Scientist: Which surface of the target does the binder cover?

Colleague: A helical face of tubulin-specific chaperone A from Monodopsidaceae, where hydrophobic side chains lie among charged ones.

Scientist: The target sequence is: MGSLTDQNTAGTDELLRQLKIKVGVARRLIKEAASYEKEAAAQEQKIAGMRTEGRDSYDIKKQEEVLQESYMMIPDSKSRLQAALEHLAAFLTQSRDVKEVQESDVYAEANELATQLVTADSSG

The starting antibody Fv, numbered sequentially along each chain, is: VH: EVKLLESGGGLVQPGGSQKLSCAASGFTISNAWMSWVRQAPGKGLEWIGEIEKYDNKTNYTPSLKDKFIISRDNAKNTLYLQMSKVRSEDTALYYCARRTLIALYYWGQGTTLTVSS VL: DIVMTQAAFSNPVTLGTSASISCRSSKSLLKSDGLSSLYWYLQKPGQSPQLLIYQGVLRLSGVPDRFSSSGSGTDFTLRISRVEAEDVGVYYCAQYLELPFTFGGGTKLEIK

Folding the sequences together gives this model.
């Protein structure tokens, strides 16, 4: 682990930059997945209301097609999130002995995000 | 599927007015951030402005403000670009685009406005 | 306004080799979440722009992994490994950090 991470200040700055990017990617994919889930839930409520009101079946079908697009995006975003978390966890293992990484502002969040791999696996 | 179809281009004299339309299908235009982007012949892309999701607030590239008006008709699911006092520099391919969480992601095929005397 | 600068040409490339396209912004695009508000579009001949990369590093689903983007703050590079004939077109970088949204002038990728 330490050969790259112990070289110099320029190498340490690159490791910090990589950590911030990997955390940012994970944050973004979490936000994307949550947004698609929120859109799907809202669309489900809309369709349920249309059925209760006795709306035309063709109109309901068009709304169900929109819902199916959301259902496709949710697993895609979660799969990309899982991969991003795996890369983050590997990075944290590879850099665990670098004090500058450990002392960075994002380190606590990086470790919290990495622990979500266990939670996601247990739900699936 | 999301589709955007621009229309209303053509030949216009300098100083004239024109209104471009963008018919949307596969989504409700009032629930989307919509933009107009243009591309002059042989040139790059220029963002003109947008109309915000849910309300009719508009934002424009400052140099184009007061020259262009973006609006929409929710009943027709259609976005508009009203242009006034057009000049030869306004000759371009005009795109309608929908901004998603990701980016300006959905684009129409564009409609060409040609301003010549 | 944030100015996005690209060279008009990438050197023509041989099929199967790598190409790099540079983009520079007049202001840092780095956001507090650690990502840059930088986007790459491809406009194939006769087509509308299509998004390839968003938030500086995220590739859209369906975009081949031979496309990648790197850089920080103000200097960004789109790299295309193993260039294919279908990659021909003009590549635009864009920023959505602040209004007005702005695009680079475009870089044309040509095949020898």

How do we judge an edit?

Colleague: Each step is compared with the parent, the best design so far. All structures and changes in binding come from computation, not measurement.

Scientist: We begin with VL p.Ser61Glu, in CDR-L2. What happens?

Colleague: Predicted affinity is much lower. Ser61 hydrogen-bonds to target Asp76, whereas the variant has no reliable binding position. Glutamate replaces a small hydroxyl with a longer, negative side chain, which the aspartate probably repels.

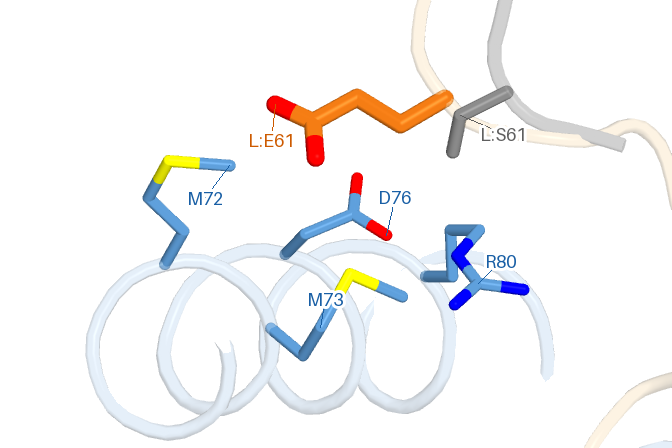
VL p.Ser61Glu near target Asp76 and Arg80, with the old side chain gray, the new one orange and target residues blue. Dashes in these pictures mark polar contacts in a single prediction; some don't hold up in repeat predictions, and the text doesn't count them.

Scientist: What about VL p.Leu35Phe, in CDR-L1?

Colleague: The modelled interface deteriorates sharply. Leu35 rests against target Ile21, Gly24 and Val25, and with phenylalanine the Fv cannot be placed with confidence. Both side chains are hydrophobic, so shape may be the issue: a rigid ring needs more room against the helix.

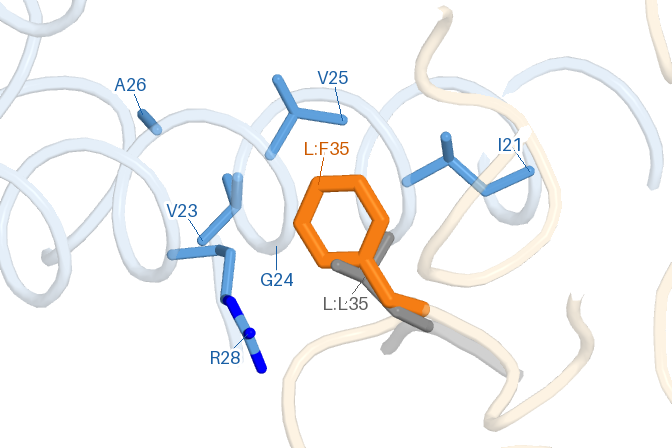
VL p.Leu35Phe overlaid on the parent's pose, near target Ile21, Gly24 and Val25.

Scientist: And VL p.Leu58Arg, in CDR-L2?

Colleague: It is predicted to be severely damaging. Leu58 lies against target Arg28 and Leu29, while the variant's binding mode is uncertain. Arginine would bring positive charge beside another arginine and into a hydrophobic contact, both plausible costs.

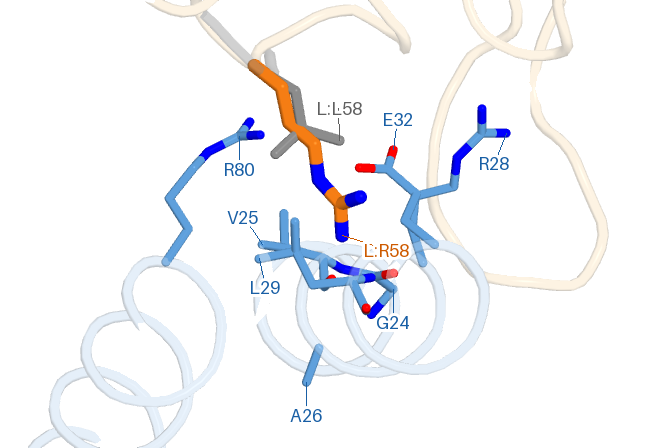
VL p.Leu58Arg overlaid on the parent's pose, near target Arg28 and Leu29.

Scientist: How does the framework edit VL p.Tyr54Gln fare?

Colleague: The modelled interaction gets far weaker. Tyr54 hydrogen-bonds to target Glu32 and Arg80 and also leans against Glu32. No dependable complex emerges with glutamine, which can form hydrogen bonds but presumably lacks the ring's reach and packing surface.

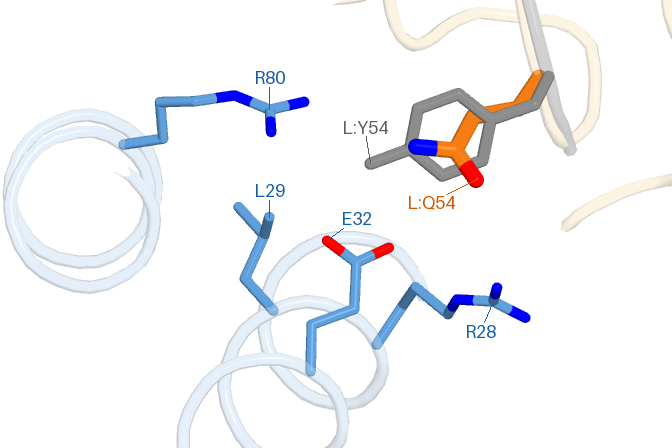
VL p.Tyr54Gln overlaid on the parent's pose, near target Glu32 and Arg80.

Scientist: What does VH p.Leu101Thr do in CDR-H3?

Colleague: It is expected to reduce affinity greatly. Leu101 makes a backbone hydrogen bond to target Arg28 and sits against Glu32; the variant has no trustworthy placement. Threonine has the same backbone atoms, so its shorter, more polar side chain may fail to hold the loop in place.

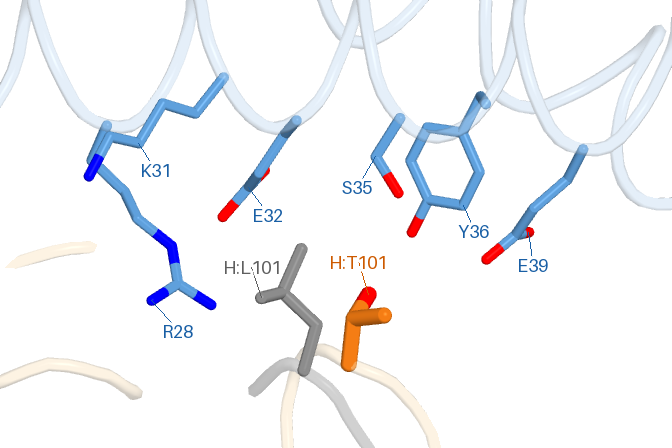
VH p.Leu101Thr near target Arg28, Glu32 and Tyr36.

Scientist: What if the edit is VL p.Leu58Pro?

Colleague: Predicted affinity drops a long way, and the binding geometry becomes uncertain. Proline restricts the backbone and has little reach, so it could both distort CDR-L2 and give up leucine's contacts with target Arg28 and Leu29.

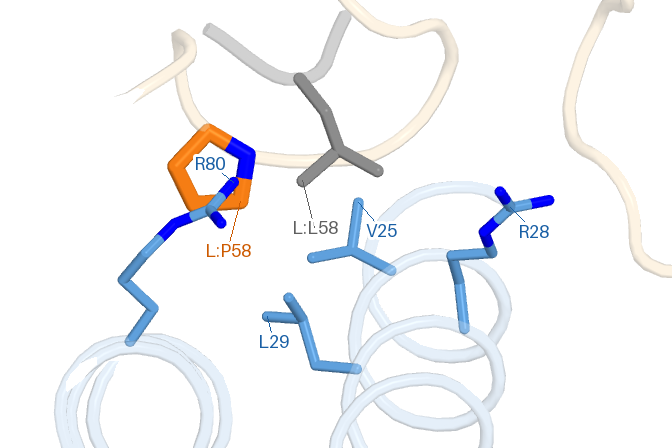
VL p.Leu58Pro overlaid on the parent's pose, near target Arg28 and Leu29.

Scientist: How about VH p.Gly26Phe, in CDR-H1?

Colleague: The modelled interface improves greatly. Gly26 only grazes target Val66, whereas phenylalanine settles against Glu65. Glutamate has a nonpolar stretch below its charged tip, and the ring probably adds useful packing there. This design becomes the parent.

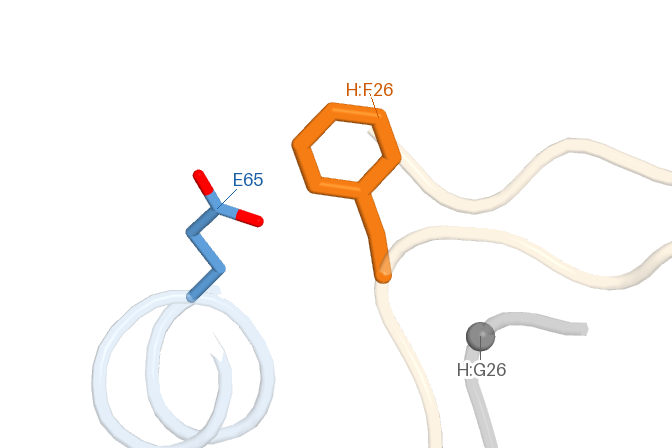
VH p.Gly26Phe beside target Glu65.

Scientist: What comes of VH p.Phe27Ile, in CDR-H1, together with VL p.Leu58Glu?

Colleague: The pair is predicted to be highly damaging. In the parent, VH Phe27 brushes target Val66, and VL Leu58 lies against target Val25, Arg28 and Leu29. The variant cannot be positioned reliably. Burying a charge at VL 58 could be costly, but losing the VH ring might reshape CDR-H1, so neither edit can be blamed alone.

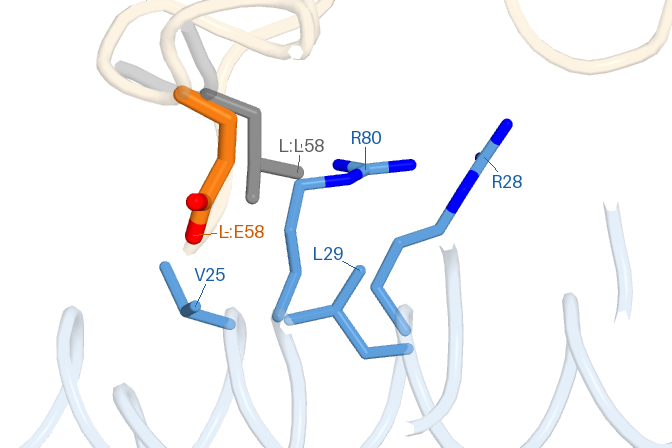
VL p.Leu58Glu overlaid on the parent's pose, near target Val25, Arg28 and Leu29.

Scientist: And VH p.Ile102Arg, in CDR-H3?

Colleague: The modelled interaction weakens drastically. Ile102 makes only light contact with target Arg28, Glu32, Tyr36 and Met73, yet arginine leaves no convincing complex. Despite the nearby glutamate, a long, charged side chain may fit poorly here.

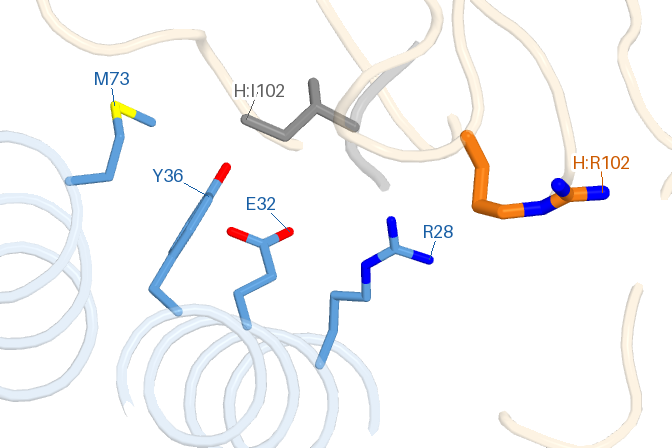
VH p.Ile102Arg overlaid on the parent's pose, near target Arg28, Glu32, Tyr36 and Met73.

Scientist: What about VH p.Ile102Val?

Colleague: Predicted affinity is far lower. Valine still skims target Arg28, Glu32 and Tyr36, but misses Met73. Elsewhere, VH Phe26 loses target Glu65, and both the VH Arg98 salt bridge and VH Tyr106 packing with target Glu69 disappear. VL Asp33 and Arg59 gain backbone hydrogen bonds to target Arg27 and Arg80, respectively. The local change hardly explains so large an effect; isoleucine's exact shape may help seat VH.

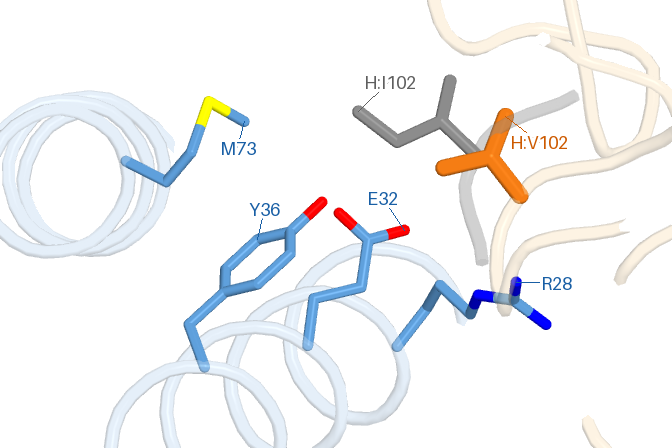
VH p.Ile102Val near target Arg28, Glu32, Tyr36 and Met73.

Scientist: What does VL p.Gly34Tyr do in CDR-L1?

Colleague: It is expected to enhance affinity. Gly34 scarcely reaches target Ile21, while tyrosine lies against Lys20, Val23 and Val106 and hydrogen-bonds to Glu109. VL Arg59 also gains its backbone bond to target Arg80. The added contacts seem to outweigh the losses: VH Arg98 and Tyr106 part from target Glu69, and VL Leu35 from target Ile21. The tyrosine is carried forward.

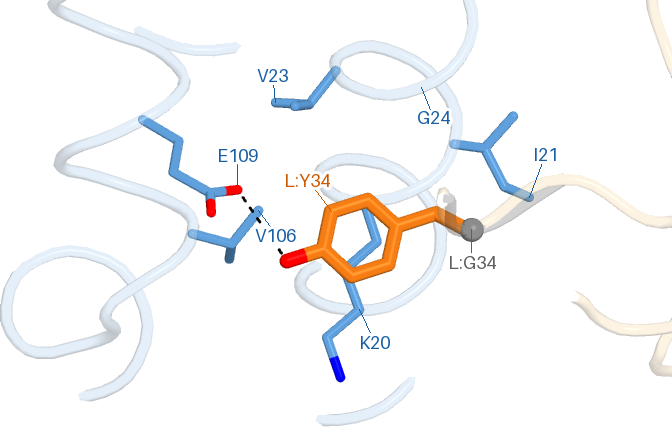
VL p.Gly34Tyr near target Lys20, Val23, Val106 and Glu109.

Scientist: And VL p.Val57Ala with VL p.Leu58Met, both in CDR-L2?

Colleague: Together they are predicted to be advantageous. Val57 presses against target Ile21, whereas alanine just brushes Ile21 and Val25. Methionine keeps leucine's contacts with target Val25, Arg28 and Leu29, and VH Arg98 and Tyr106 regain target Glu69. A smaller side chain beside a flexible, uncharged one may let the Fv settle better, though their contributions cannot be separated. Both edits join the parent.

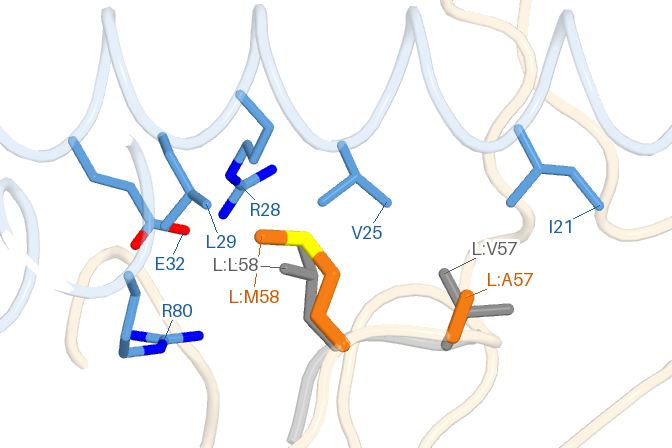
VL p.Val57Ala and p.Leu58Met near target Ile21, Val25, Arg28 and Leu29.

Scientist: How does VL p.Tyr54Glu fare?

Colleague: The modelled interface deteriorates badly. Tyrosine both hydrogen-bonds to and rests against target Glu32 and Arg80. Glutamate forms a salt bridge with Arg80 but puts its negative charge close to Glu32. VH Val2 gains contact with target Glu69, but VH Arg98 loses its salt bridge there, and VH Leu101 loses its bond to target Arg28 and its packing with Tyr36. Since neutral glutamine also fares poorly, the missing ring probably matters as well as the repulsion.

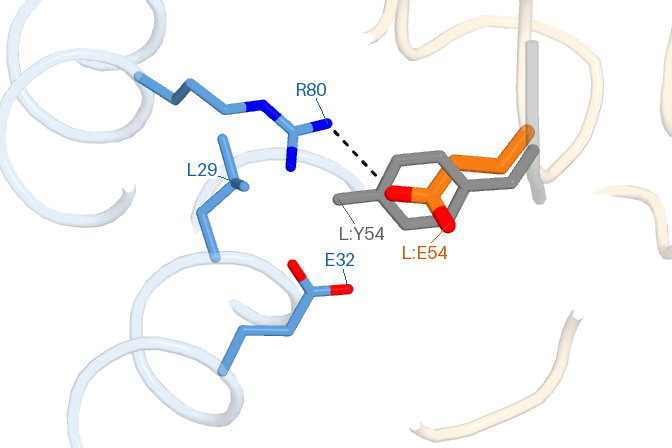
VL p.Tyr54Glu near target Leu29, Glu32 and Arg80.

Scientist: What happens with VH p.Leu101Phe plus VL p.Tyr34Ile?

Colleague: They are expected to reduce affinity substantially. The Fv binds in a different orientation: VH Phe101 meets target Met72 and Pro75, in place of leucine's Arg28, Glu32 and Tyr36. VL Ile34 makes no lasting contact, where tyrosine covers target Lys20, Val23 and Val106. Either edit could cause the shift.

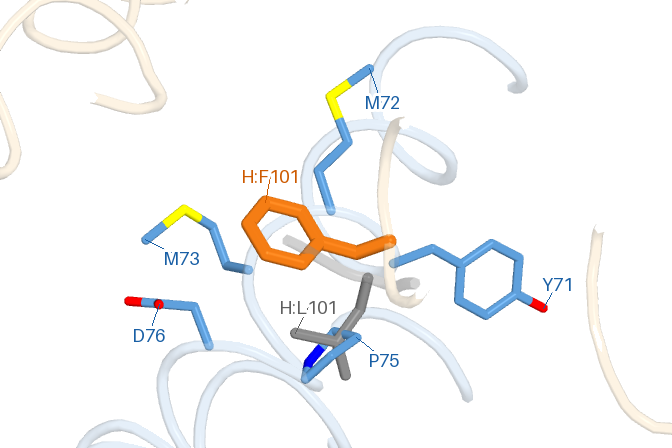
VH p.Leu101Phe near target Met72 and Pro75, with the parent overlaid on the new pose.

Scientist: And VH p.Leu101Gln with VL p.Tyr34Gly?

Colleague: Predicted affinity falls steeply, with no reliable binding position. Glutamine puts a polar amide where leucine meets target Glu32 and Tyr36, and glycine removes the ring from target Lys20, Val23 and Val106. Earlier designs adopt a clear pose with VL Gly34, which casts suspicion on the glutamine, but this step does not isolate it.

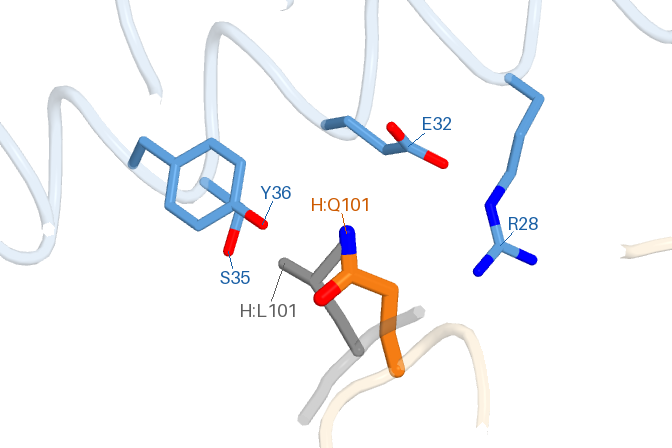
VH p.Leu101Gln overlaid on the parent's pose, near target Arg28, Glu32 and Tyr36.

Scientist: Which design is best overall?

Colleague: The one carrying VH p.Gly26Phe with VL p.Gly34Tyr, p.Val57Ala and p.Leu58Met. Its predicted affinity is far higher than at the start, and its interface is modelled with confidence. Its sequence is: VH: EVKLLESGGGLVQPGGSQKLSCAASFFTISNAWMSWVRQAPGKGLEWIGEIEKYDNKTNYTPSLKDKFIISRDNAKNTLYLQMSKVRSEDTALYYCARRTLIALYYWGQGTTLTVSS VL: DIVMTQAAFSNPVTLGTSASISCRSSKSLLKSDYLSSLYWYLQKPGQSPQLLIYQGAMRLSGVPDRFSSSGSGTDFTLRISRVEAEDVGVYYCAQYLELPFTFGGGTKLEIK

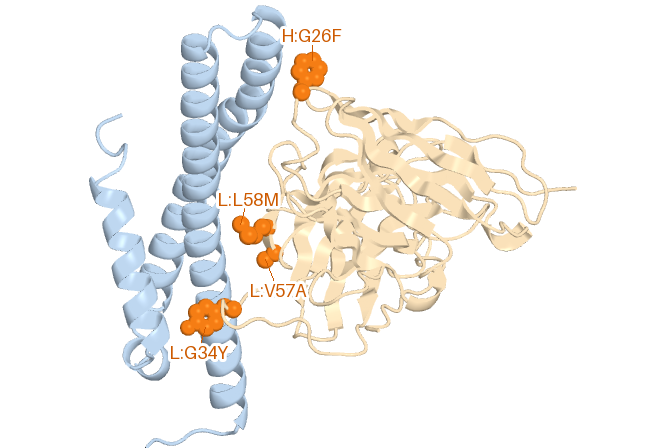
The whole final complex, with the target pale blue, the binder pale orange and side chains that differ from the start as orange spheres.

Scientist: So what does this target want from a binder?

Colleague: The predictions favor a snug, uncharged center. Target Gly24, Val25, Arg28 and Leu29 suit leucine at VL 35 and a nonpolar chain at VL 58, with methionine favored there alongside VL Ala57. Target Glu32 and Arg80 suit VL Tyr54, which supplies both a ring and a hydroxyl. VH Leu101 covers target Glu32 and Tyr36, and its neighbor Ile102 matters despite its light contacts.

Around that center, they favor aromatic rings in place of glycine at VH 26, against target Glu65, and at VL 34, against target Lys20, Val23 and Val106. Polar links complete the modelled interface: VH Arg98 and Tyr106 to target Glu69, VL Ser61 to target Asp76, and backbone bonds from VH Leu101, VL Arg59 and VL Gly71 to target Arg28, Arg80 and Arg17, respectively.

They disfavor acidic side chains beside target Glu32 or Asp76, arginine or proline at VL 58, phenylalanine at VL 35, arginine at VH 102, and shorter side chains at VH 101 or 102.